An aspartate on a strand of the target, a DUF1488 domain-containing protein from Bradyrhizobium, placed a negative charge right beside the hydrophobic patch at the heart of this site. The binder, an 84-residue helical minibinder, started with helix 1 across that patch and helix 3 touching a neighbouring loop. All structures here were computed, and every verdict on binding came from a prediction of the interface, not a measurement.

Target: MPLRHDPSGEMTVVDLHSGILFAMFDGHKRVICKVDWDALIDRATVDGTDEMDIRATYNRHREAIQAIASQNYDAGQTRPIVTTYQLTPLP

Starting binder: SAELERSITMFELIVIFLAENLPKVMRVNAALARELIAIAAQTERAEAAGDERALRRLLEEFLRKIEELKRQYFEYFRRERRRQ

Modelled complex:
């Protein structure tokens, strides 16, 4: 089942070594998701923005990150993880 | 309420952060980390019991205290990165 978006982006926790944790919802069930540190760093590099400000990068790409997390959840991941290959696919 | 729901969501995210980073958090400030773990256990019990007044109080205390640990955590590991 597709996860419900959090349009605010405020329900996040930064982990310098792992990435950003965020919550999505399957009905009233909280689903804990993560976007990898490398995914945010690599995305910021492609964007030409400050790699160290991973929260800003998350917020710029929040809709895409959450959509990928929802797809990974539908594919069977109980804790969806958004990888660099998913967020910044090679041509 | 929407405010309480958001506080519970943030609490759950932070508990996962603490669990995944427990050795690092303990190196930064073991006493504060242990205090936060104890408050988290009380918070989970209040939630299970449906004790909304206790839950609101414990969530407020937890979310306030975690900000200090997060500040110390990032400062500690910022120094580690500068040495590299």
């Amino acid at each position: 089942m597709p996860l419900r978006h959090d349009p605010s982006g405020e329900m996040t926790v930064v982990d310098l070594h792992s990435g950003i944790l965020f919550a999505m919802f399957d009905g009233h069930k909280r689903v804990i998701c993560k976007v990898d540190w490398d995914a945010l760093i690599d995305r910021a590099t492609v964007d030409g923005t400050d790699e160290m400000d991973i929260r800003a990068t998350y917020n710029r790409h929040r809709e895409a990150i959450q959509a990928i997390a929802s797809q990974n959840y539908d594919a069977g991941q109980t804790r969806p993880i958004v990888t660099t290959y998913q967020l910044t696919p090679l041509p | 309420s929407a405010e309480l729901e958001r506080s519970i969501t943030m609490f759950e995210l932070i508990v996962i952060f603490l669990a995944e980073n427990l050795p690092k958090v303990m190196r930064v400030n073991a006493a504060l980390a242990r205090e936060l773990i104890a408050i988290a256990a009380q918070t989970e019990r209040a939630e299970a019991a449906g004790d909304e007044r206790a839950l609101r109080r414990l969530l407020e205390e937890f979310l306030r205290k975690i900000e200090e640990l997060k500040r110390q955590y990032f400062e500690y590991f910022r120094r580690e990165r500068r040495r590299q």

Each trial mutated the incumbent, the best design up to that point. Residues belong to the binder unless marked as the target's.

## Trial 1: I8V+F17L

The I8V+F17L mutant looked like a step backward in predicted binding. In helix 1, I8 had rested against target R30, and F17 against target V13 and D15, the aspartate. Both mutations shrank a side chain and may have loosened the packing, but the variant could not be placed reliably.

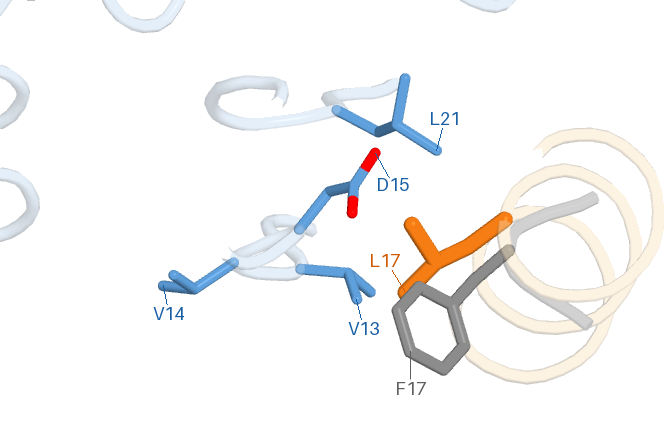
F17L near target V13, V14, D15 and L21, with the old side chain gray, the new one orange and target residues blue. Throughout, dashed lines are the polar contacts of just the one model drawn; a bond that most other predictions lack is treated as absent in the text.

## Trial 2: F17Y

With F17Y, predicted binding came out far weaker than for the incumbent. The only addition was a hydroxyl on the ring that had covered target V13 and D15. No dependable pose emerged, so I can only infer that the hydroxyl lacked room or was costly to bury.

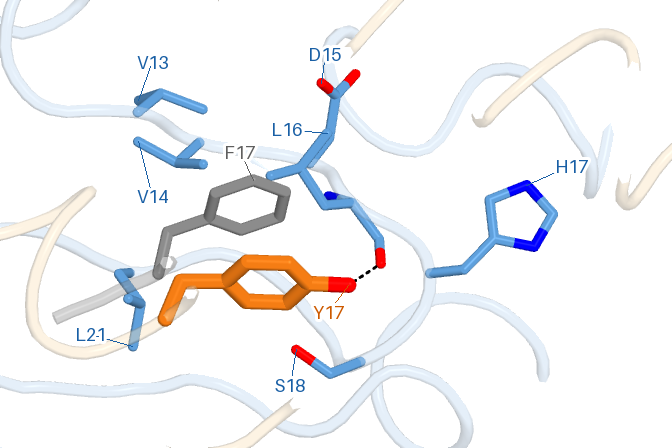
F17Y with target residues V13 through S18 and L21.

## Trial 3: I14V

Introducing I14V left modelled binding about steady, and the mutation was not kept. Isoleucine and valine both merely grazed target V13, so the missing methyl group had probably contributed little.

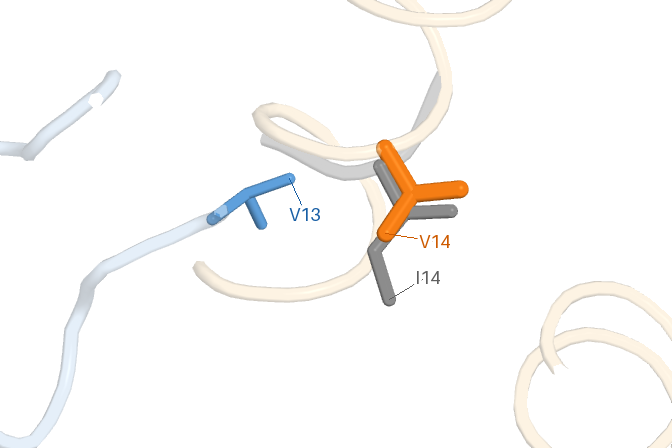
I14V beside target V13.

## Trial 4: M10V+E20L

M10V+E20L was flagged for a possible large loss of predicted affinity. M10 had lain against target M11, while E20 had formed a salt bridge with target R79, close to the like charge of target D15. Leucine would remove that repulsion but also the bridge, and valine has less reach than methionine. Without a credible pose or single mutants, I could not divide the blame.

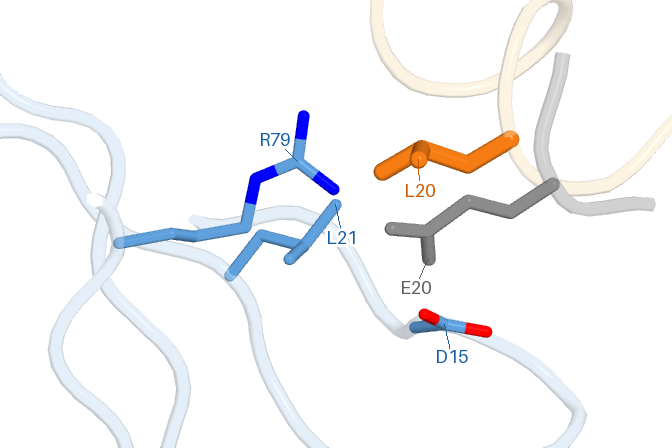
E20L among target D15, L21 and R79.

## Trial 5: I8K+N21K

In predicted binding, I8K+N21K made the binder inferior to the incumbent. I8 had leaned on target R30, and N21 had hydrogen-bonded to target D15. Lysine at position 8 might repel the arginine, and at 21 might be too long for the old bond, although the new geometry was uncertain.

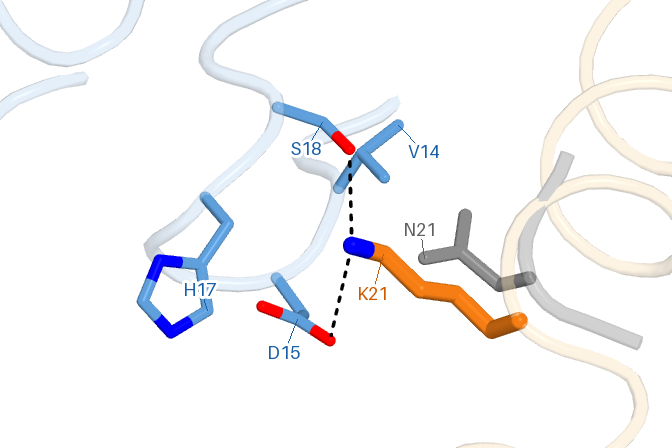
N21K near target V14, D15, H17 and S18.

## Trial 6: L13F

With L13F, computed binding weakened sharply. L13 had occupied the centre of the patch, surrounded by target M11, T12, V13, L21, F22 and I32. Phenylalanine kept the hydrophobic character but yielded no trustworthy pose, suggesting that this pocket could not accommodate a broad, rigid ring.

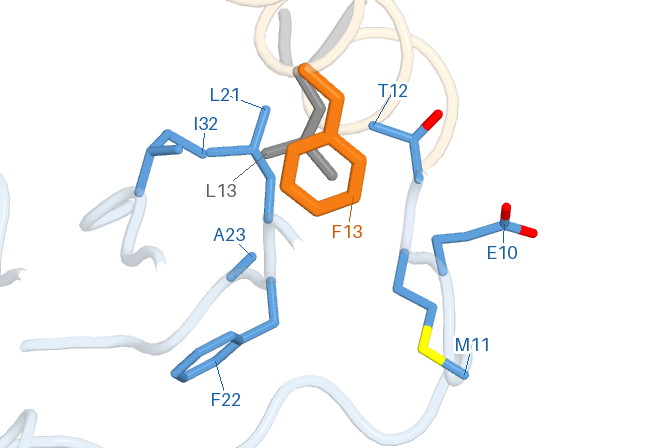
L13F amid target M11, T12, L21, F22, A23 and I32.

## Trial 7: M10R+A41P

Frankly, M10R+A41P looked like a setback in the prediction, and the starting design remained the incumbent. Arginine put a charge where M10 had met target M11. A41, in helix 2, had no consistent contact with the target, but proline there could have disrupted the helix. Either might explain the loss, and the complex was too uncertain to say.

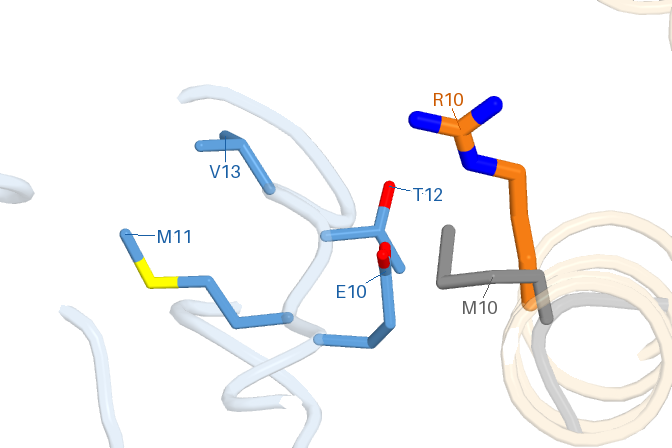
M10R alongside target E10, M11, T12 and V13.

## Trial 8: N21S

With N21S, modelled binding came out stronger, and this variant became the incumbent. Serine hydrogen-bonded to target D15 just as asparagine had, so the contacts alone did not explain the gain. Perhaps the shorter donor made the same bond with less crowding.

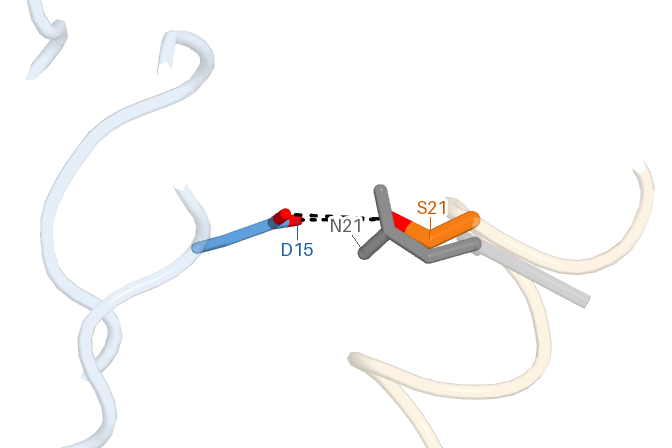
N21S next to target D15.

## Trial 9: F74L

Introducing F74L gave essentially unchanged predicted binding, so the incumbent stayed. In helix 3, F74 had touched target V14 and L16, whereas leucine found no lasting partner. Elsewhere, R6 gained a salt bridge to target E10, while I16 lost contact with target R79 and E20 lost its bridge to target K34. The ring appeared dispensable, though the new bridge may have compensated.

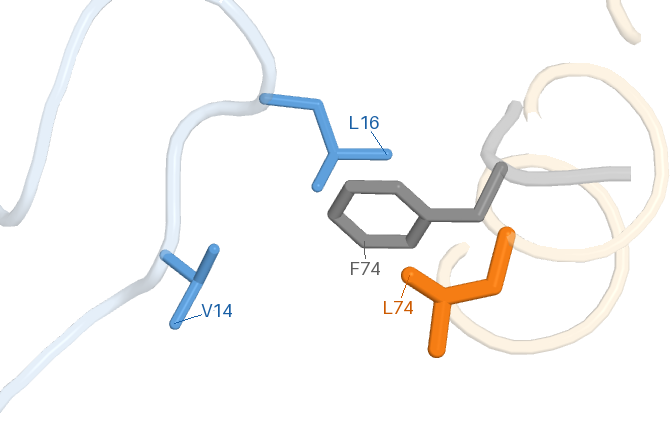
F74L with target V14 and L16.

## Trial 10: I16V

I16V registered as a possible gain in computed affinity and was carried forward. Valine sat against target L21, I32 and R79, the same partners isoleucine had. That left no obvious cause, though a smaller branched side chain may have let helix 1 settle more comfortably onto the target's strands.

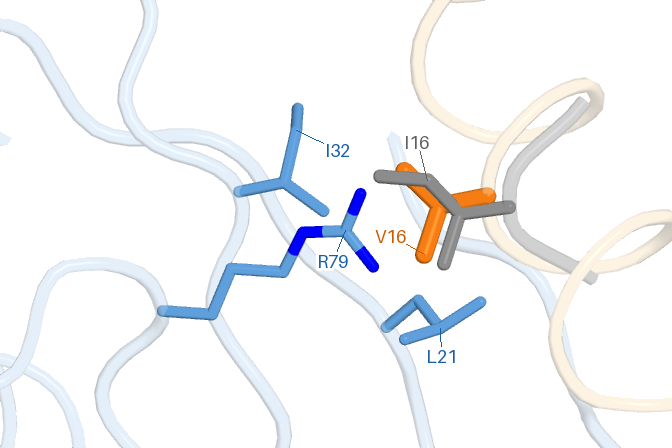
I16V among target L21, I32 and R79.

## Trial 11: R6W+S21K

R6W+S21K made the binder far inferior to the incumbent in expected binding. Tryptophan kept the contact with target M11, and K21 even formed a salt bridge with target D15 and a hydrogen bond to the backbone of target L16. However, K24 lost its bond to that backbone, and Y73 its bond to target D15. The long lysine may have displaced its neighbours, though R6W could share responsibility.

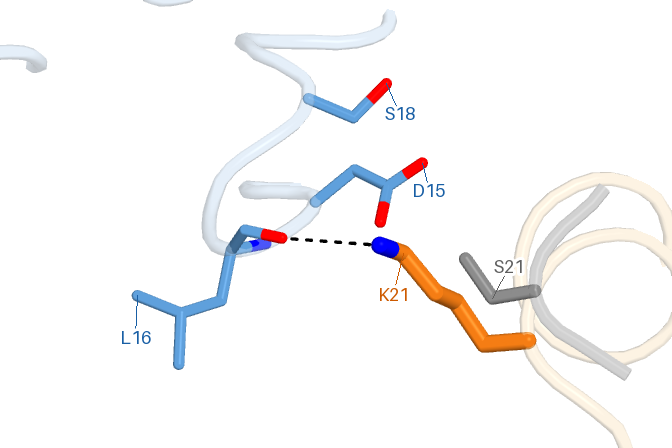
S21K near target D15, L16 and S18.

## Trial 12: I66F+F74D

With I66F+F74D, predicted binding improved, and both helix 3 mutations were kept. F66 just reached target V13, where isoleucine had made no stable contact. D74 only brushed target V14 and L16, giving up the ring's packing against the latter, which Y73 also lost. Meanwhile, K70 gained a hydrogen bond to the backbone of target V14, R6 met target S8, and E20 no longer sat near the like charge of target D15. I suspect a broader reseating, attributable to neither mutation alone.

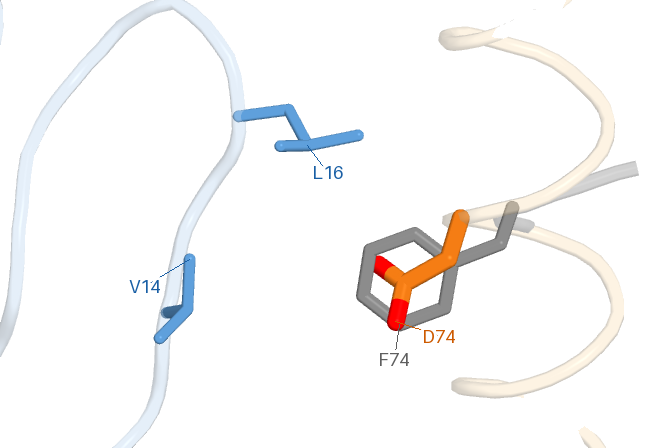
F74D beside target V14 and L16.

## Trial 13: F17L

On its own, F17L looked like a step backward for modelled binding. Leucine touched target V14, D15, L16 and L21 but gave up target V13. Both S21 and Y73 lost their hydrogen bonds to target D15, and Y73 replaced K24 at the backbone of target L16. New packing by L13 and Y73 apparently did not compensate, so the phenyl ring may have organised the polar contacts around the aspartate.

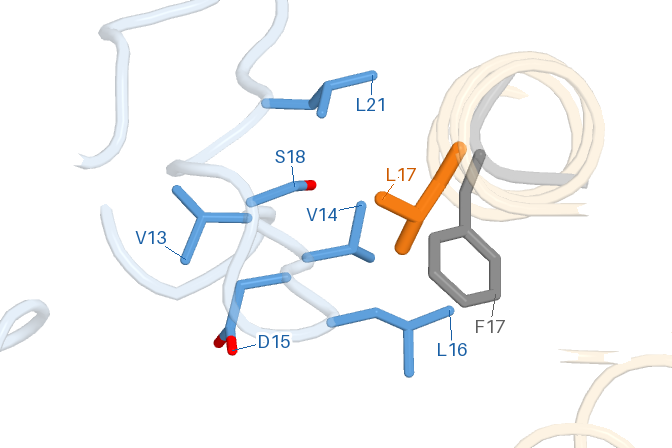
F17L with target V13 through L16, S18 and L21.

## Trial 14: L13W+R81L

With L13W+R81L, computed binding came out far weaker than for the incumbent. L13 had filled the central pocket, while R81 in helix 3 had hydrogen-bonded to target H17 and touched target M52. No reliable pose was found. Tryptophan probably overfilled the pocket, consistent with L13F, though leucine at 81 also removed a hydrogen-bonding side chain.

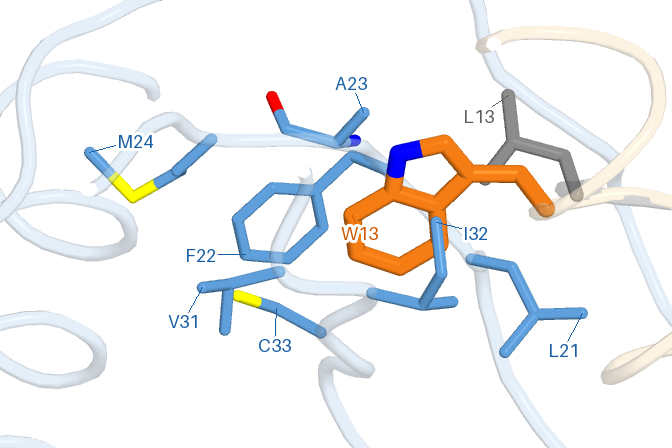
L13W, with the variant overlaid on the earlier design's pose, near target L21, F22, A23 and I32.

## Trial 15: K24I+K70I

Introducing K24I+K70I gave tighter predicted binding and a new incumbent. Position 24 traded a salt bridge with target D15 and a bond to the backbone of target L16 for packing against target H17. Position 70 lost its bond to the backbone of target V14 and now only skimmed that residue. L13, F66 and Y73 gained packing against target T12, V13 and D15, respectively. Flexible lysines are costly to immobilise and strip of water, so closer packing plausibly outweighed their polar bonds.

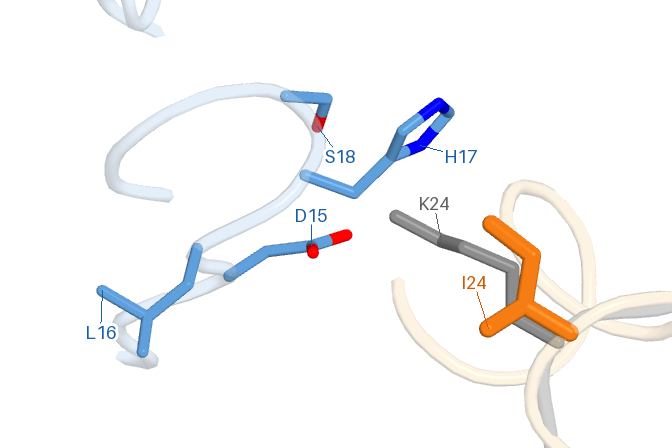
K24I near target D15, L16, H17 and S18.

## Trial 16: E20D+E52R

E20D+E52R registered as possibly neutral for predicted affinity and was not adopted. Aspartate preserved the salt bridges to target K34 and R79, suggesting that charge mattered more than length at position 20. Position 52, in helix 3, had no regular target partner before or after.

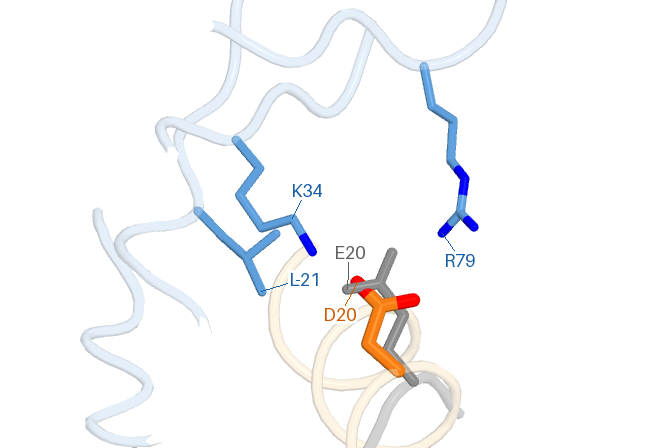
E20D with target L21, K34 and R79.

## Trial 17: I24G+F77Q

In terms of modelled binding, I24G+F77Q left the binder inferior to the incumbent. Glycine abandoned target H17, and F66 lost its packing against target V13. Glutamine retained the contacts F77 had made with target L16 and H17, adding a hydrogen bond to the histidine. Glycine's missing side chain and poor helix propensity made it my suspect, but the pair was never separated.

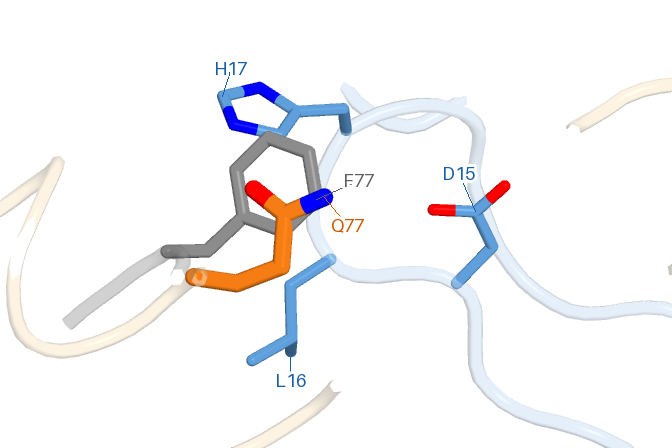
F77Q beside target D15, L16 and H17.

## Trial 18: F17V+D74F

With F17V+D74F, predicted binding weakened. Valine touched target D15 and L21 but, like leucine earlier, lost target V13. The restored F74 spread across target V14, L16, H17 and W37. Near the start of helix 1, T9 and M10 gained packing while E5 and I8 let go of target R30. The binder may have shifted, improving one edge at the expense of another.

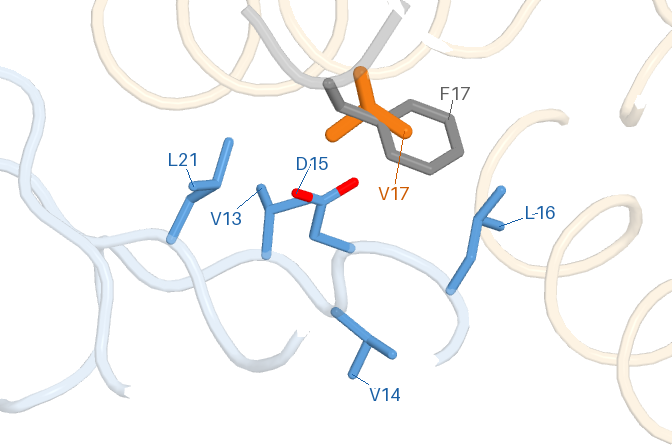
F17V with target V13 through L16 and L21.

## Trial 19: E12Q+F77I

The E12Q+F77I mutant looked like an improvement in computed binding and became the incumbent. Glutamine still lay along target R30, without the salt bridge, and isoleucine still met target L16 and H17. L13 gained contact with target V13, and R78 with target L16. Both helices may have seated better, though neither mutation was tested alone.

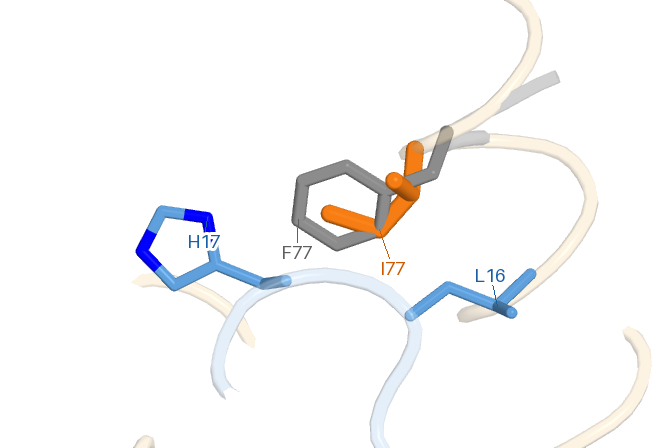
F77I next to target L16 and H17.

## What the target favored

The best design carried E12Q+I16V+N21S+K24I+I66F+K70I+F74D+F77I. It was predicted to bind far better than the start, with a confidently modelled interface.

Final binder: SAELERSITMFQLIVVFLAESLPIVMRVNAALARELIAIAAQTERAEAAGDERALRRLLEEFLRKFEELIRQYDEYIRRERRRQ

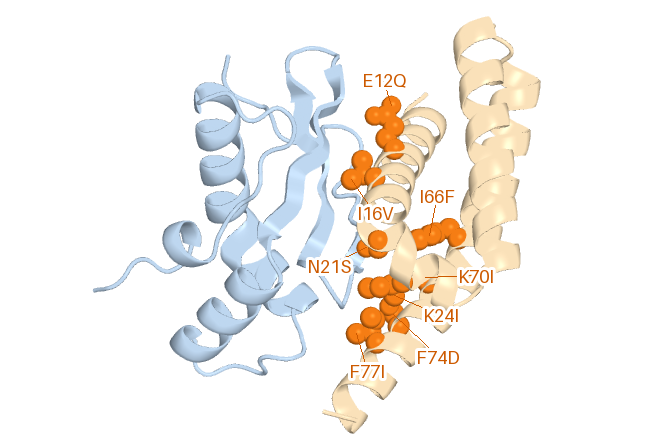
The whole final complex, with the target pale blue, the binder pale orange and side chains that differ from the start as orange spheres.

The predictions favored a closely fitted hydrophobic centre on helix 1: leucine at 13 in the pocket around target L21, F22 and I32, a compact valine at 16, and phenylalanine at 17 over target V13 and D15. Around it, they favored a short hydrogen-bond donor at 21, joined by Y73, for target D15, and an acid of either length at 20 for target K34 and R79. E5, I8, T9 and Q12 held target R30, while R6 and M10 covered target M11.

At the target's L16 and H17 loop, the preferred design packed isoleucines at 24 and 77, supported by D74, R78 and R81, while F66 reached target V13. The substitutions here arrived in pairs, so their individual value remained uncertain.

The predictions argued against aromatics at 13 and against either shrinking or hydroxylating the side chain at 17. On paired evidence alone, they also disfavored lysine at 21, glycine at 24, losing the acid at 20, and the replacements tried at 8 and 10. Overall, they appeared to reward a good fit more consistently than an extra salt bridge.